The chemical problem at this site is to cover a scatter of isoleucine and phenylalanine side chains while satisfying the charges and backbone groups that lie among them. The target is a bacterial cupin type-2 domain-containing protein, and the binder is a nanobody. Every structure and every verdict on binding here comes from a computed model of the interface, with nothing measured.

Target: MKTITTLLLSLFSLLVYSQEFVGEFNKVRPDSAFENIHIHQISTNPNSTTFAIWVKNKVKIHKHVNHVEHIYITQGEGRFQLGSTTYHIEPGDLIIVPEDTWHGVSVTSDVPLRVISIQTPEFNGIDRIFKD

Starting nanobody: QVQLQESGGGLVQAGGSLRLSCTTSGLTSSNSVVSWFRQAPGEEREFVGAILWSGDITDYADSVKGRFTISRDNAKNTFYLQMNSLKTEDTAVYYCAAVEYKRNNGEYIGDYWGQGTQVTVSS

Backbone model:
């Protein structure tokens, strides 16, 4: 505990832990050059983790055993596999990936796919399983 | 070269306990996740649970929560699956695996698998 000895200091410590964010997603850029996938963590806490993700080519089929993933497409187009069904995706599309559900994407646009990805609960990759 | 080797499998009666070991060598990334999987004949391979390389965070499939526990040796080269209150449906070949990710973007690098160890739970 950072030297908080009063209720007010404890509340301040909690406020520092709880992040507020107001920003323009269209201004979020990759931190560096990348070959296929770039992942930028926007926010994380015990309830959820939010990412900005860019994909140039593909994301291999995988699943998250104990996480639900919400994916909102802001740029690019592709073919998204969800379970046994493949969907065309484009900006404005929302994808809800249930727990333990195989999914992946192949990018079909010249510009990279750019998405907001929200994982619930907090995501650290521990339950991500790739399909051979 | 990364290698994983399971041991400790065998025959156990329902209600009993068994501890599996996974000895690892050659893992160099602190972004690794060590996981246990199982596969019964004719079924898909099933996630059992995992532990971050740091050793302080674990996660489990619902079917084993409260009965199975994953831990790590202090030397960080051996991982354990403690299986308690075993049921006949726990009968399977158990595999340990390690998955590595790029630190800067979380991109999947690759995975490494042991050869598996048989656990048979009799009634």
């Amino acid at each position: 505990m950072k030297t908080i000895t009063t209720l007010l200091l404890s509340l301040f410590s909690l406020l520092v832990y709880s992040q507020e964010f107001v920003g323009e997603f269209n201004k979020v850029r990759p931190d560096s050059a990348f070959e296929n996938i770039h992942i930028h963590q926007i926010s994380t806490n015990p309830n959820s983790t939010t990412f900005a993700i860019w994909v140039k080519n593909k994301v291999k089929i995988h699943k998250h055993v104990n996480h639900v993933e919400h994916i909102y497409i802001t740029q690019g187009e592709g073919r998204f596999q969800l379970g046994s069904t493949t969907y065309h995706i484009e900006p404005g599309d929302l994808i809800i990936v249930p727990e333990d559900t195989w999914h992946g994407v192949s990018v079909t646009s010249d510009v990279p796919l750019r998405v907001i990805s929200i994982q619930t609960p907090e995501f650290n990759g521990i339950d991500r399983i790739f399909k051979d | 070269q990364v290698q994983l080797q399971e041991s400790g499998g065998g025959l156990v009666q329902a209600g009993g306990s068994l501890r599996l070991s996974c000895t690892t060598s050659g893992l160099t990334s602190s972004n690794s996740v060590v996981s246990w999987f199982r596969q019964a004949p004719g079924e898909e391979r099933e996630f059992v649970g995992a532990i971050l390389w740091s050793g302080d965070i674990t996660d489990y499939a619902d079917s084993v929560k409260g009965r199975f526990t994953i831990s790590r040796d202090n030397a960080k080269n051996t991982f354990y699956l403690q299986m308690n209150s075993l049921k006949t449906e726990d009968t399977a070949v158990y595999y340990c695996a390690a998955v590595e990710y790029k630190r800067n973007n979380g991109e999947y690098i690759g995975d490494y698998w042991g050869q598996g160890t048989q656990v048979t739970v009799s009634s």

Numbering runs sequentially along each chain, without an antibody scheme. At the start, the binder's V33, A50 and L52 gather around target I126, while its framework residues F37 and F47 meet target I129. Binder D59 and Y60 hydrogen-bond to target N66, and CDR3 reaches target I37, K60, R128 and F130. Each mutant is compared with the parent sequence, meaning the best design so far.

## Mutant 1: Y101D

Binder Y101, in CDR3, rests against target R128 and F130. In terms of binding the target, Y101D presumably makes the binder far inferior to the parent sequence. The model finds no dependable complex. Despite the nearby arginine, a carboxylate may be too costly to desolvate here.

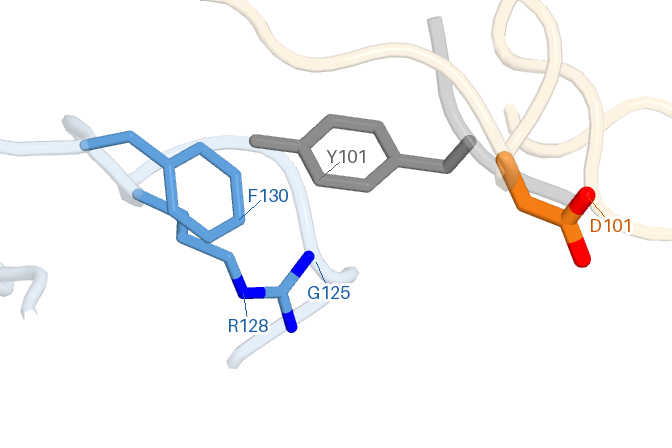
Y101D near target G125, R128 and F130, with the old side chain gray, the new one orange and target residues blue. In every panel, a dashed line is a polar contact in that particular model; some don't hold up in repeat predictions, and the text doesn't count them.

## Mutant 2: G106F/Y108D

In CDR3, G106 only grazes target I39 and R128, while Y108 lies against target K60 and F130. Following G106F/Y108D, the binder is predicted to bind more strongly, and both changes are kept.

F106 nestles against target F51, F123, N124 and G125, and its backbone hydrogen-bonds to target R128. D108 makes only faint contact with R128 and F130, while binder Y101 gains packing and a hydrogen bond at the target's G125 backbone. Filling an aromatic patch that glycine leaves bare is a plausible benefit, but neither change is tested alone.

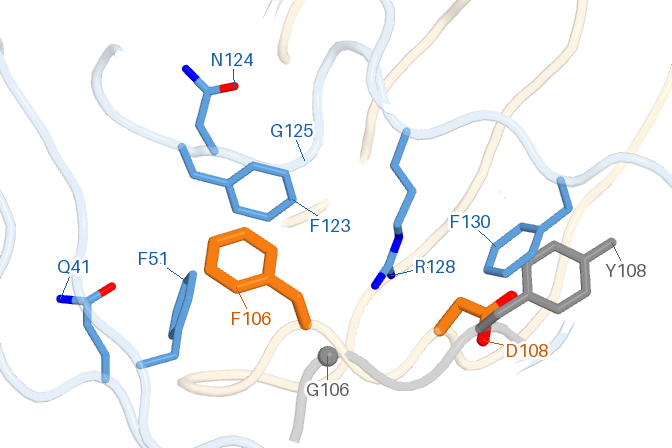
G106F/Y108D with target F51, F123, N124, G125, R128 and F130.

## Mutant 3: N104R

CDR3 residue N104 just brushes target I39. N104R likely disfavors complex formation severely, and the parent sequence stays. No reliable binding mode emerges, and so light an original contact does not explain why.

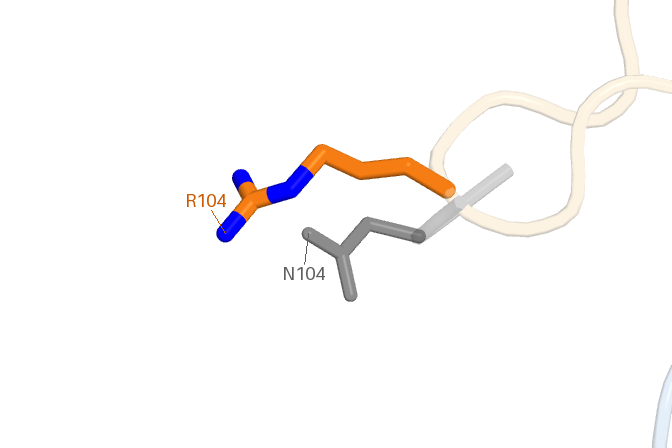
N104R, with no target residue close enough to be drawn.

## Mutant 4: S35Y/E107Y

S35 in CDR1 has marginal contact with target I126, as does E107 in CDR3 with target I37 and I39. S35Y/E107Y presumably leaves the binder far inferior to the parent sequence. The docking becomes uncertain. Either new ring could crowd the interface, and their effects cannot be separated.

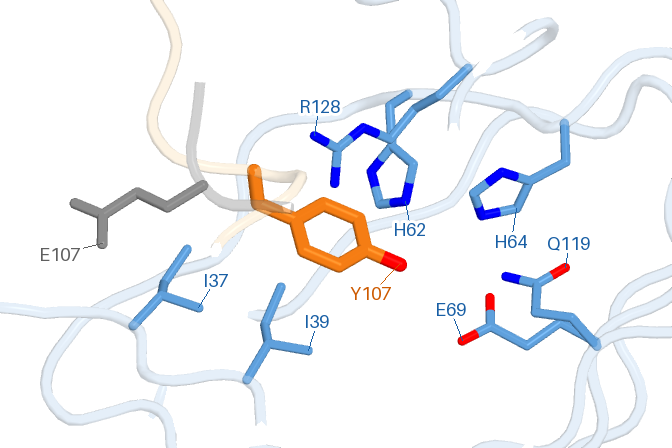
E107Y laid onto the earlier design's pose, near target I37, I39, H62, H64 and R128.

## Mutant 5: L52V

L52, in CDR2, sits against target N124 and I126. Following L52V, the binder is expected to bind more weakly, so leucine stays. Valine keeps only a glancing contact with I126. It is still hydrophobic, but being one carbon shorter, it probably cannot reach far enough to fit snugly.

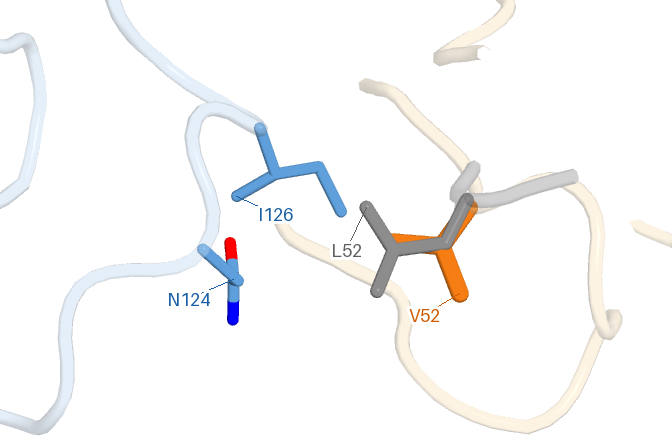
L52V beside target N124 and I126.

## Mutant 6: D59Y/N105V

D59 in CDR2 hydrogen-bonds to target N66 and leans on N66 and I126, close to the like charge of target D127. N105 in CDR3 contacts target I39. D59Y/N105V likely disfavors complex formation strongly and is discarded.

The model cannot place this binder with confidence. Losing the aspartate's hydrogen bond may outweigh any relief of repulsion, though the valine could also be responsible.

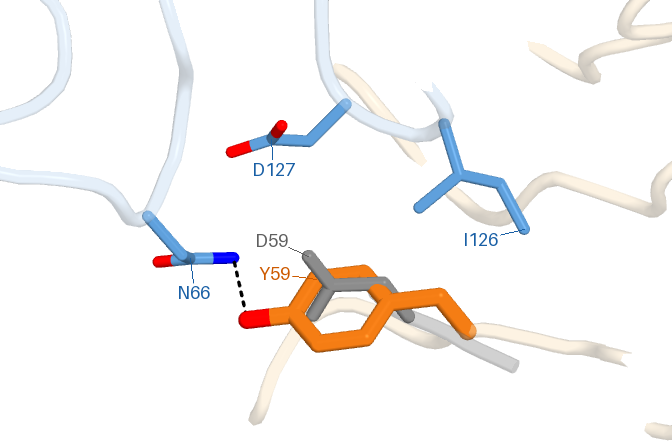
D59Y near target N66, I126 and D127.

## Mutant 7: V33F/T58K

V33 in CDR1 presses against target I126, which T58 in CDR2 only skims. For binding the target, V33F/T58K presumably ranks far below the parent sequence. No convincing complex forms in the model. A ring may overfill the space beside I126, or the new charge may be unwelcome.

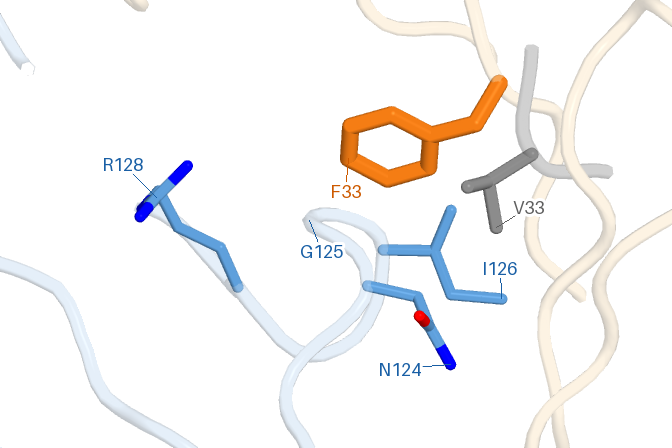
V33F near target N124, G125, I126 and R128.

## Mutant 8: I51L/Y101R

Binder I51, in CDR2, lies at the fringe of target I126. Y101 contacts target G125 and R128 and hydrogen-bonds to the G125 backbone. Following I51L/Y101R, predicted binding is much weaker, and the pair is dropped. The binder has no settled placement. Arginine might repel target R128, but the leucine's share is unknown.

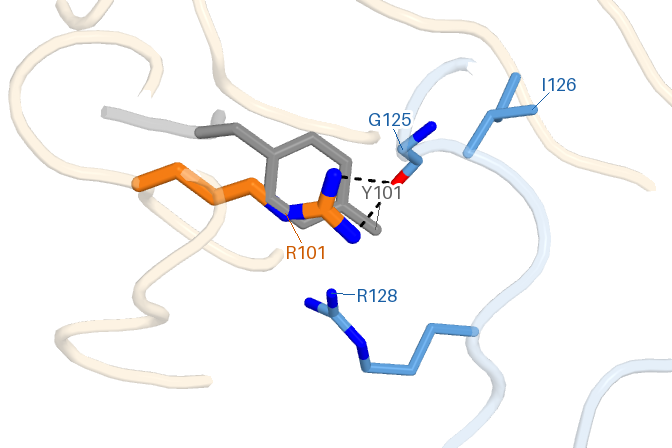
Y101R near target G125, I126 and R128.

## Mutant 9: N104L/D108F

Both CDR3 residues make light contact, N104 with target I39 and D108 with target R128 and F130. N104L/D108F likely disfavors complex formation heavily, leaving the parent sequence in place. The modelled complex is unreliable. Hydrophobic neighbors evidently do not guarantee a gain from hydrophobic changes, and the contacts single out neither position.

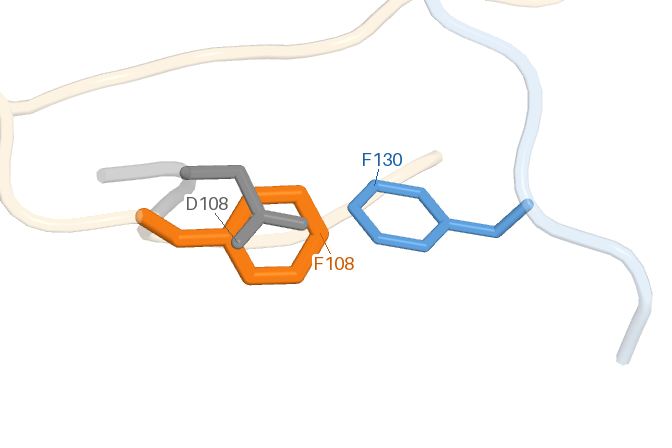
D108F laid onto the earlier design's pose, beside target F130.

## Mutant 10: D111Y

D111, late in CDR3, has no persistent contact with the target. D111Y presumably makes the binder superior to the parent sequence in binding, and it is carried forward.

Y111 hydrogen-bonds to the backbone of target R128, and binder F106 now also packs against target I39 and R128. The longer side chain seems to reach a strand that aspartate cannot, which may help seat the whole loop.

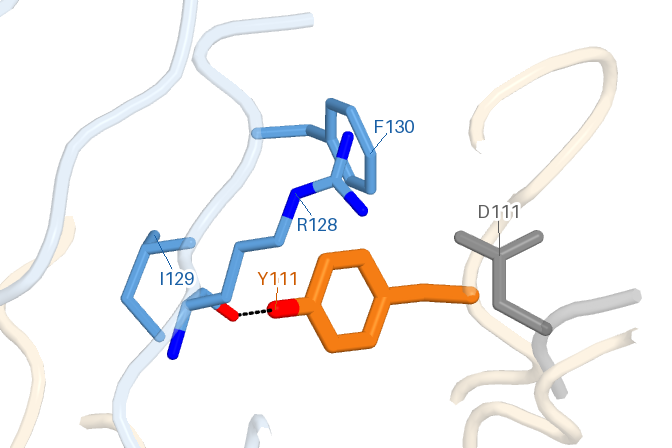
D111Y beside target R128, I129 and F130.

## Mutant 11: Y101W

In the new parent sequence, Y101 lies against target R128. Following Y101W, the binder is predicted to bind more weakly, and tyrosine stays. Tryptophan contacts target G125 instead of R128, suggesting that the larger ring fits this space less comfortably.

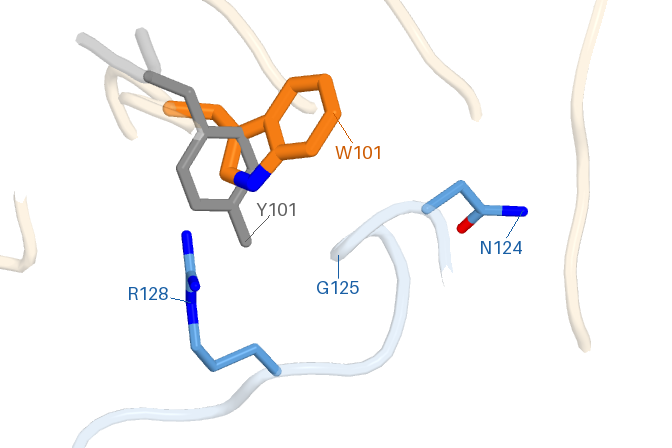
Y101W near target N124, G125 and R128.

## Mutant 12: L52F

Binder L52 now rests on target I126. L52F likely disfavors complex formation sharply and is set aside. The model offers no trustworthy arrangement. With valine apparently too short and phenylalanine perhaps too bulky, this position seems to select for shape as well as hydrophobicity.

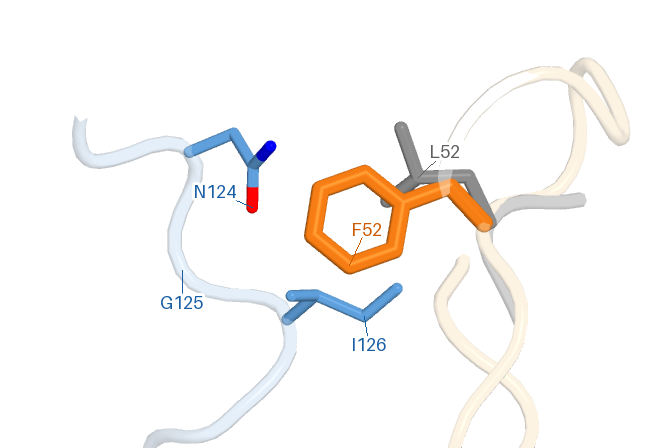
L52F laid onto the earlier design's pose, near target N124, G125 and I126.

## Mutant 13: I51F

Binder I51 has only slight contact with target I126. As a partner for the target, I51F is presumably far inferior to the parent sequence. The phenylalanine still just grazes I126, but the binder shifts and its Y60 backbone loses the hydrogen bond to target N66. Extra bulk may disturb how CDR2 is held, with effects beyond the changed residue.

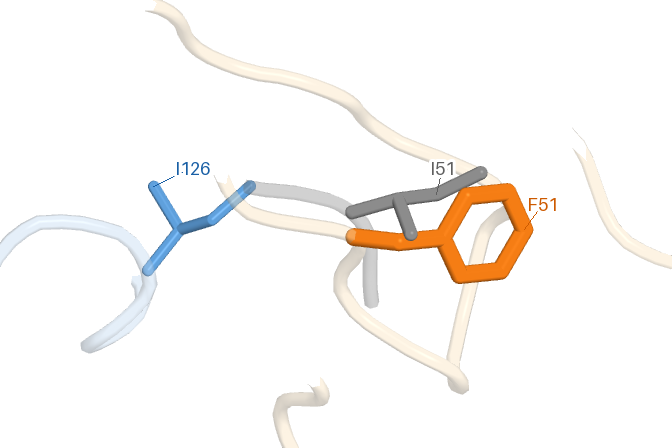
I51F near target I126.

## Mutant 14: E107K

Binder E107 lightly brushes target N36 and I37. Following E107K, expected binding is much weaker, so glutamate stays. No well-defined complex remains. The charge reversal may matter, since the target's K60 and R128 are on this face, but the faint original contacts do not establish a cause.

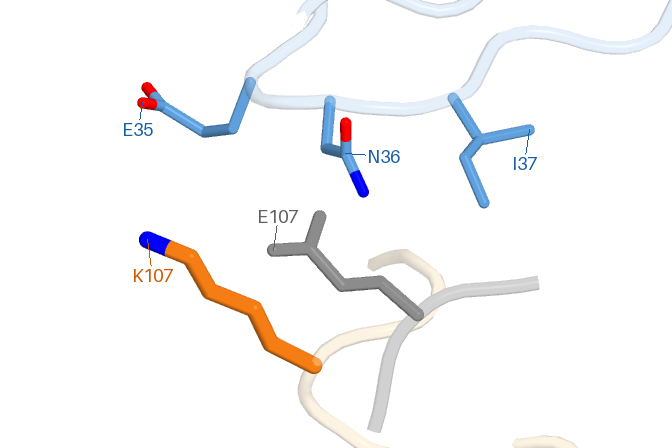
E107K laid onto the earlier design's pose, near target E35, N36 and I37.

## Mutant 15: Y101P

Binder Y101 again starts against target R128. Y101P likely leaves complex formation about unaffected, and the parent sequence is retained.

Proline makes no lasting target contact, yet the backbone of binder E107 gains a hydrogen bond to target K60, and binder Y111 gains one to the target's F130 backbone. Proline may shape the loop so that these compensate. The tyrosine's own contacts therefore appear replaceable.

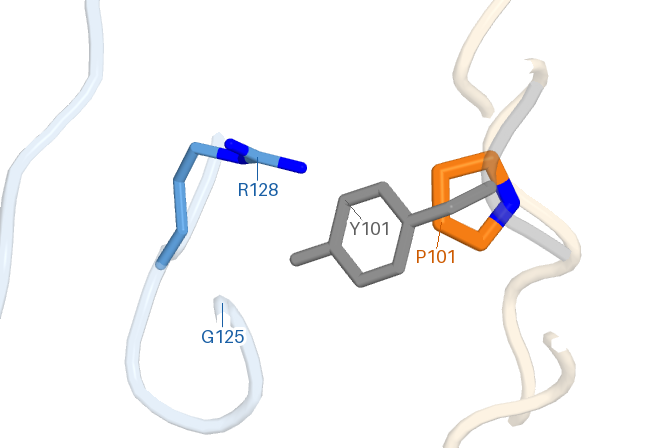
Y101P near target G125 and R128.

## Mutant 16: Y101N/E107T

Y101 contacts target R128, and E107 skims target N36 and I37. In binding terms, Y101N/E107T presumably makes the binder far inferior to the parent sequence. Its placement on the target becomes doubtful. Asparagine offers neither tyrosine's surface nor proline's rigidity, and threonine removes a negative charge, so either could contribute.

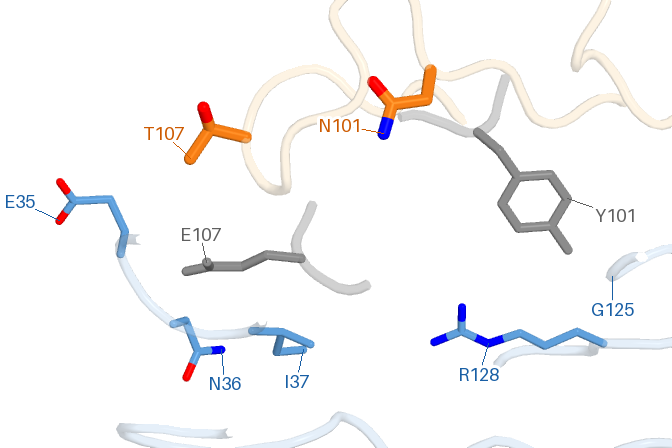
Y101N/E107T laid onto the earlier design's pose, near target N36, I37, G125 and R128.

## Mutant 17: N105S

Binder N105 makes glancing contact with target I37 and I39. Following N105S, the binder is predicted to bind much more strongly, and this becomes the parent sequence.

S105 settles against target I37, and neighboring binder N104 forms a backbone-to-backbone hydrogen bond with target I39. The smaller side chain probably lets CDR3 approach closely enough to pair with this strand.

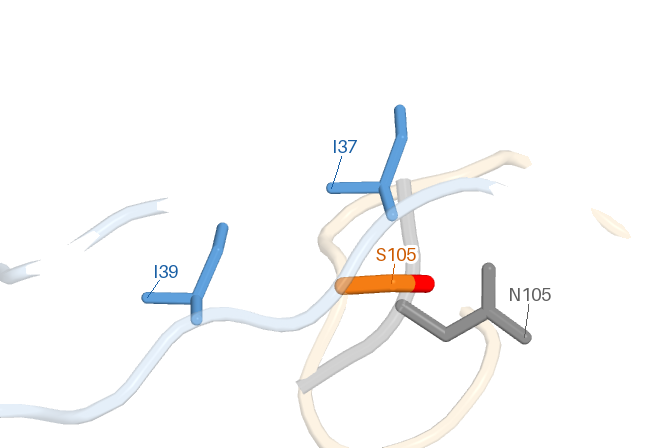
N105S beside target I37 and I39.

## Mutant 18: T58F/V99P

T58 in CDR2 is on the edge of target I126, and V99 in CDR3 on the edge of target F130. T58F/V99P likely disfavors complex formation greatly and is not kept. The model yields no credible complex. Proline could distort the base of CDR3, or phenylalanine could crowd I126.

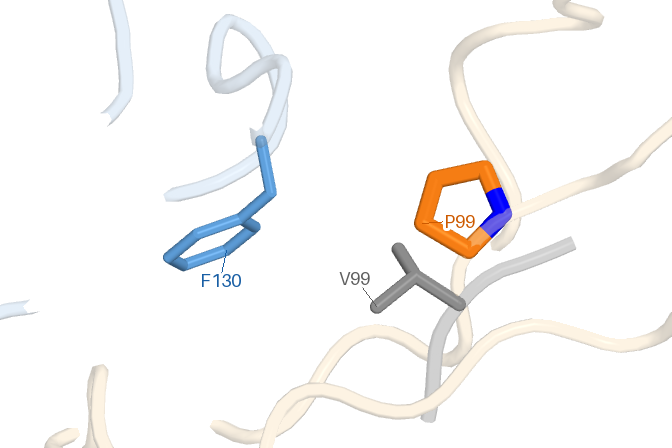
V99P near target F130.

## What the target wants

The best design is mutant 17, carrying N105S/G106F/Y108D/D111Y, all in CDR3. Its modelled interface is confident, and its predicted binding is far better than at the start.

Final nanobody: QVQLQESGGGLVQAGGSLRLSCTTSGLTSSNSVVSWFRQAPGEEREFVGAILWSGDITDYADSVKGRFTISRDNAKNTFYLQMNSLKTEDTAVYYCAAVEYKRNSFEDIGYYWGQGTQVTVSS

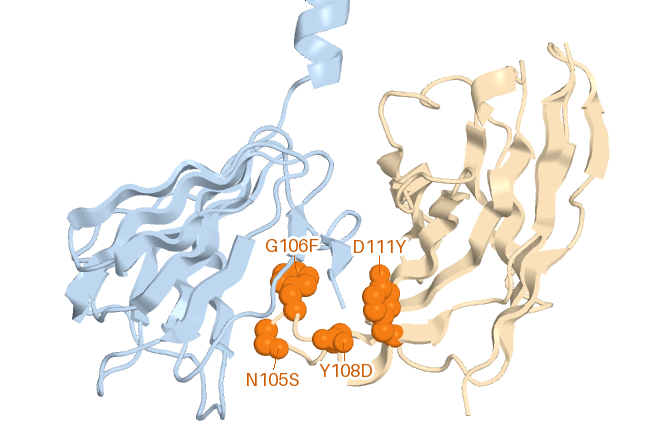
The final complex, with the target pale blue, the binder pale orange and side chains that differ from the start as orange spheres.

The predictions favor a closely fitted hydrophobic surround for target I126, supplied by binder V33, A50 and L52, with leucine preferred over both valine and phenylalanine. Binder F37 and F47 cover target I129, while binder D59 and the Y60 backbone hydrogen-bond to target N66. These framework and hydrogen-bonding residues are never changed singly, so their importance is inferred from structure.

In CDR3, the predictions favor a small serine at 105, which accompanies backbone pairing with target I39, and tyrosine at 111, which ends up against target F130. They also favor F106 and D108 as a pair. The ring lies among target I39, F51, F123 and R128, and in the final model the aspartate forms a salt bridge with target K60. Binder E107 hydrogen-bonds to target N36, and position 101 accepts tyrosine or proline.

The predictions argue against phenylalanine at binder 51 or 52, aspartate or tryptophan at 101, arginine at 104 and lysine at 107. Even a position with little target contact may have little tolerance for added bulk or charge.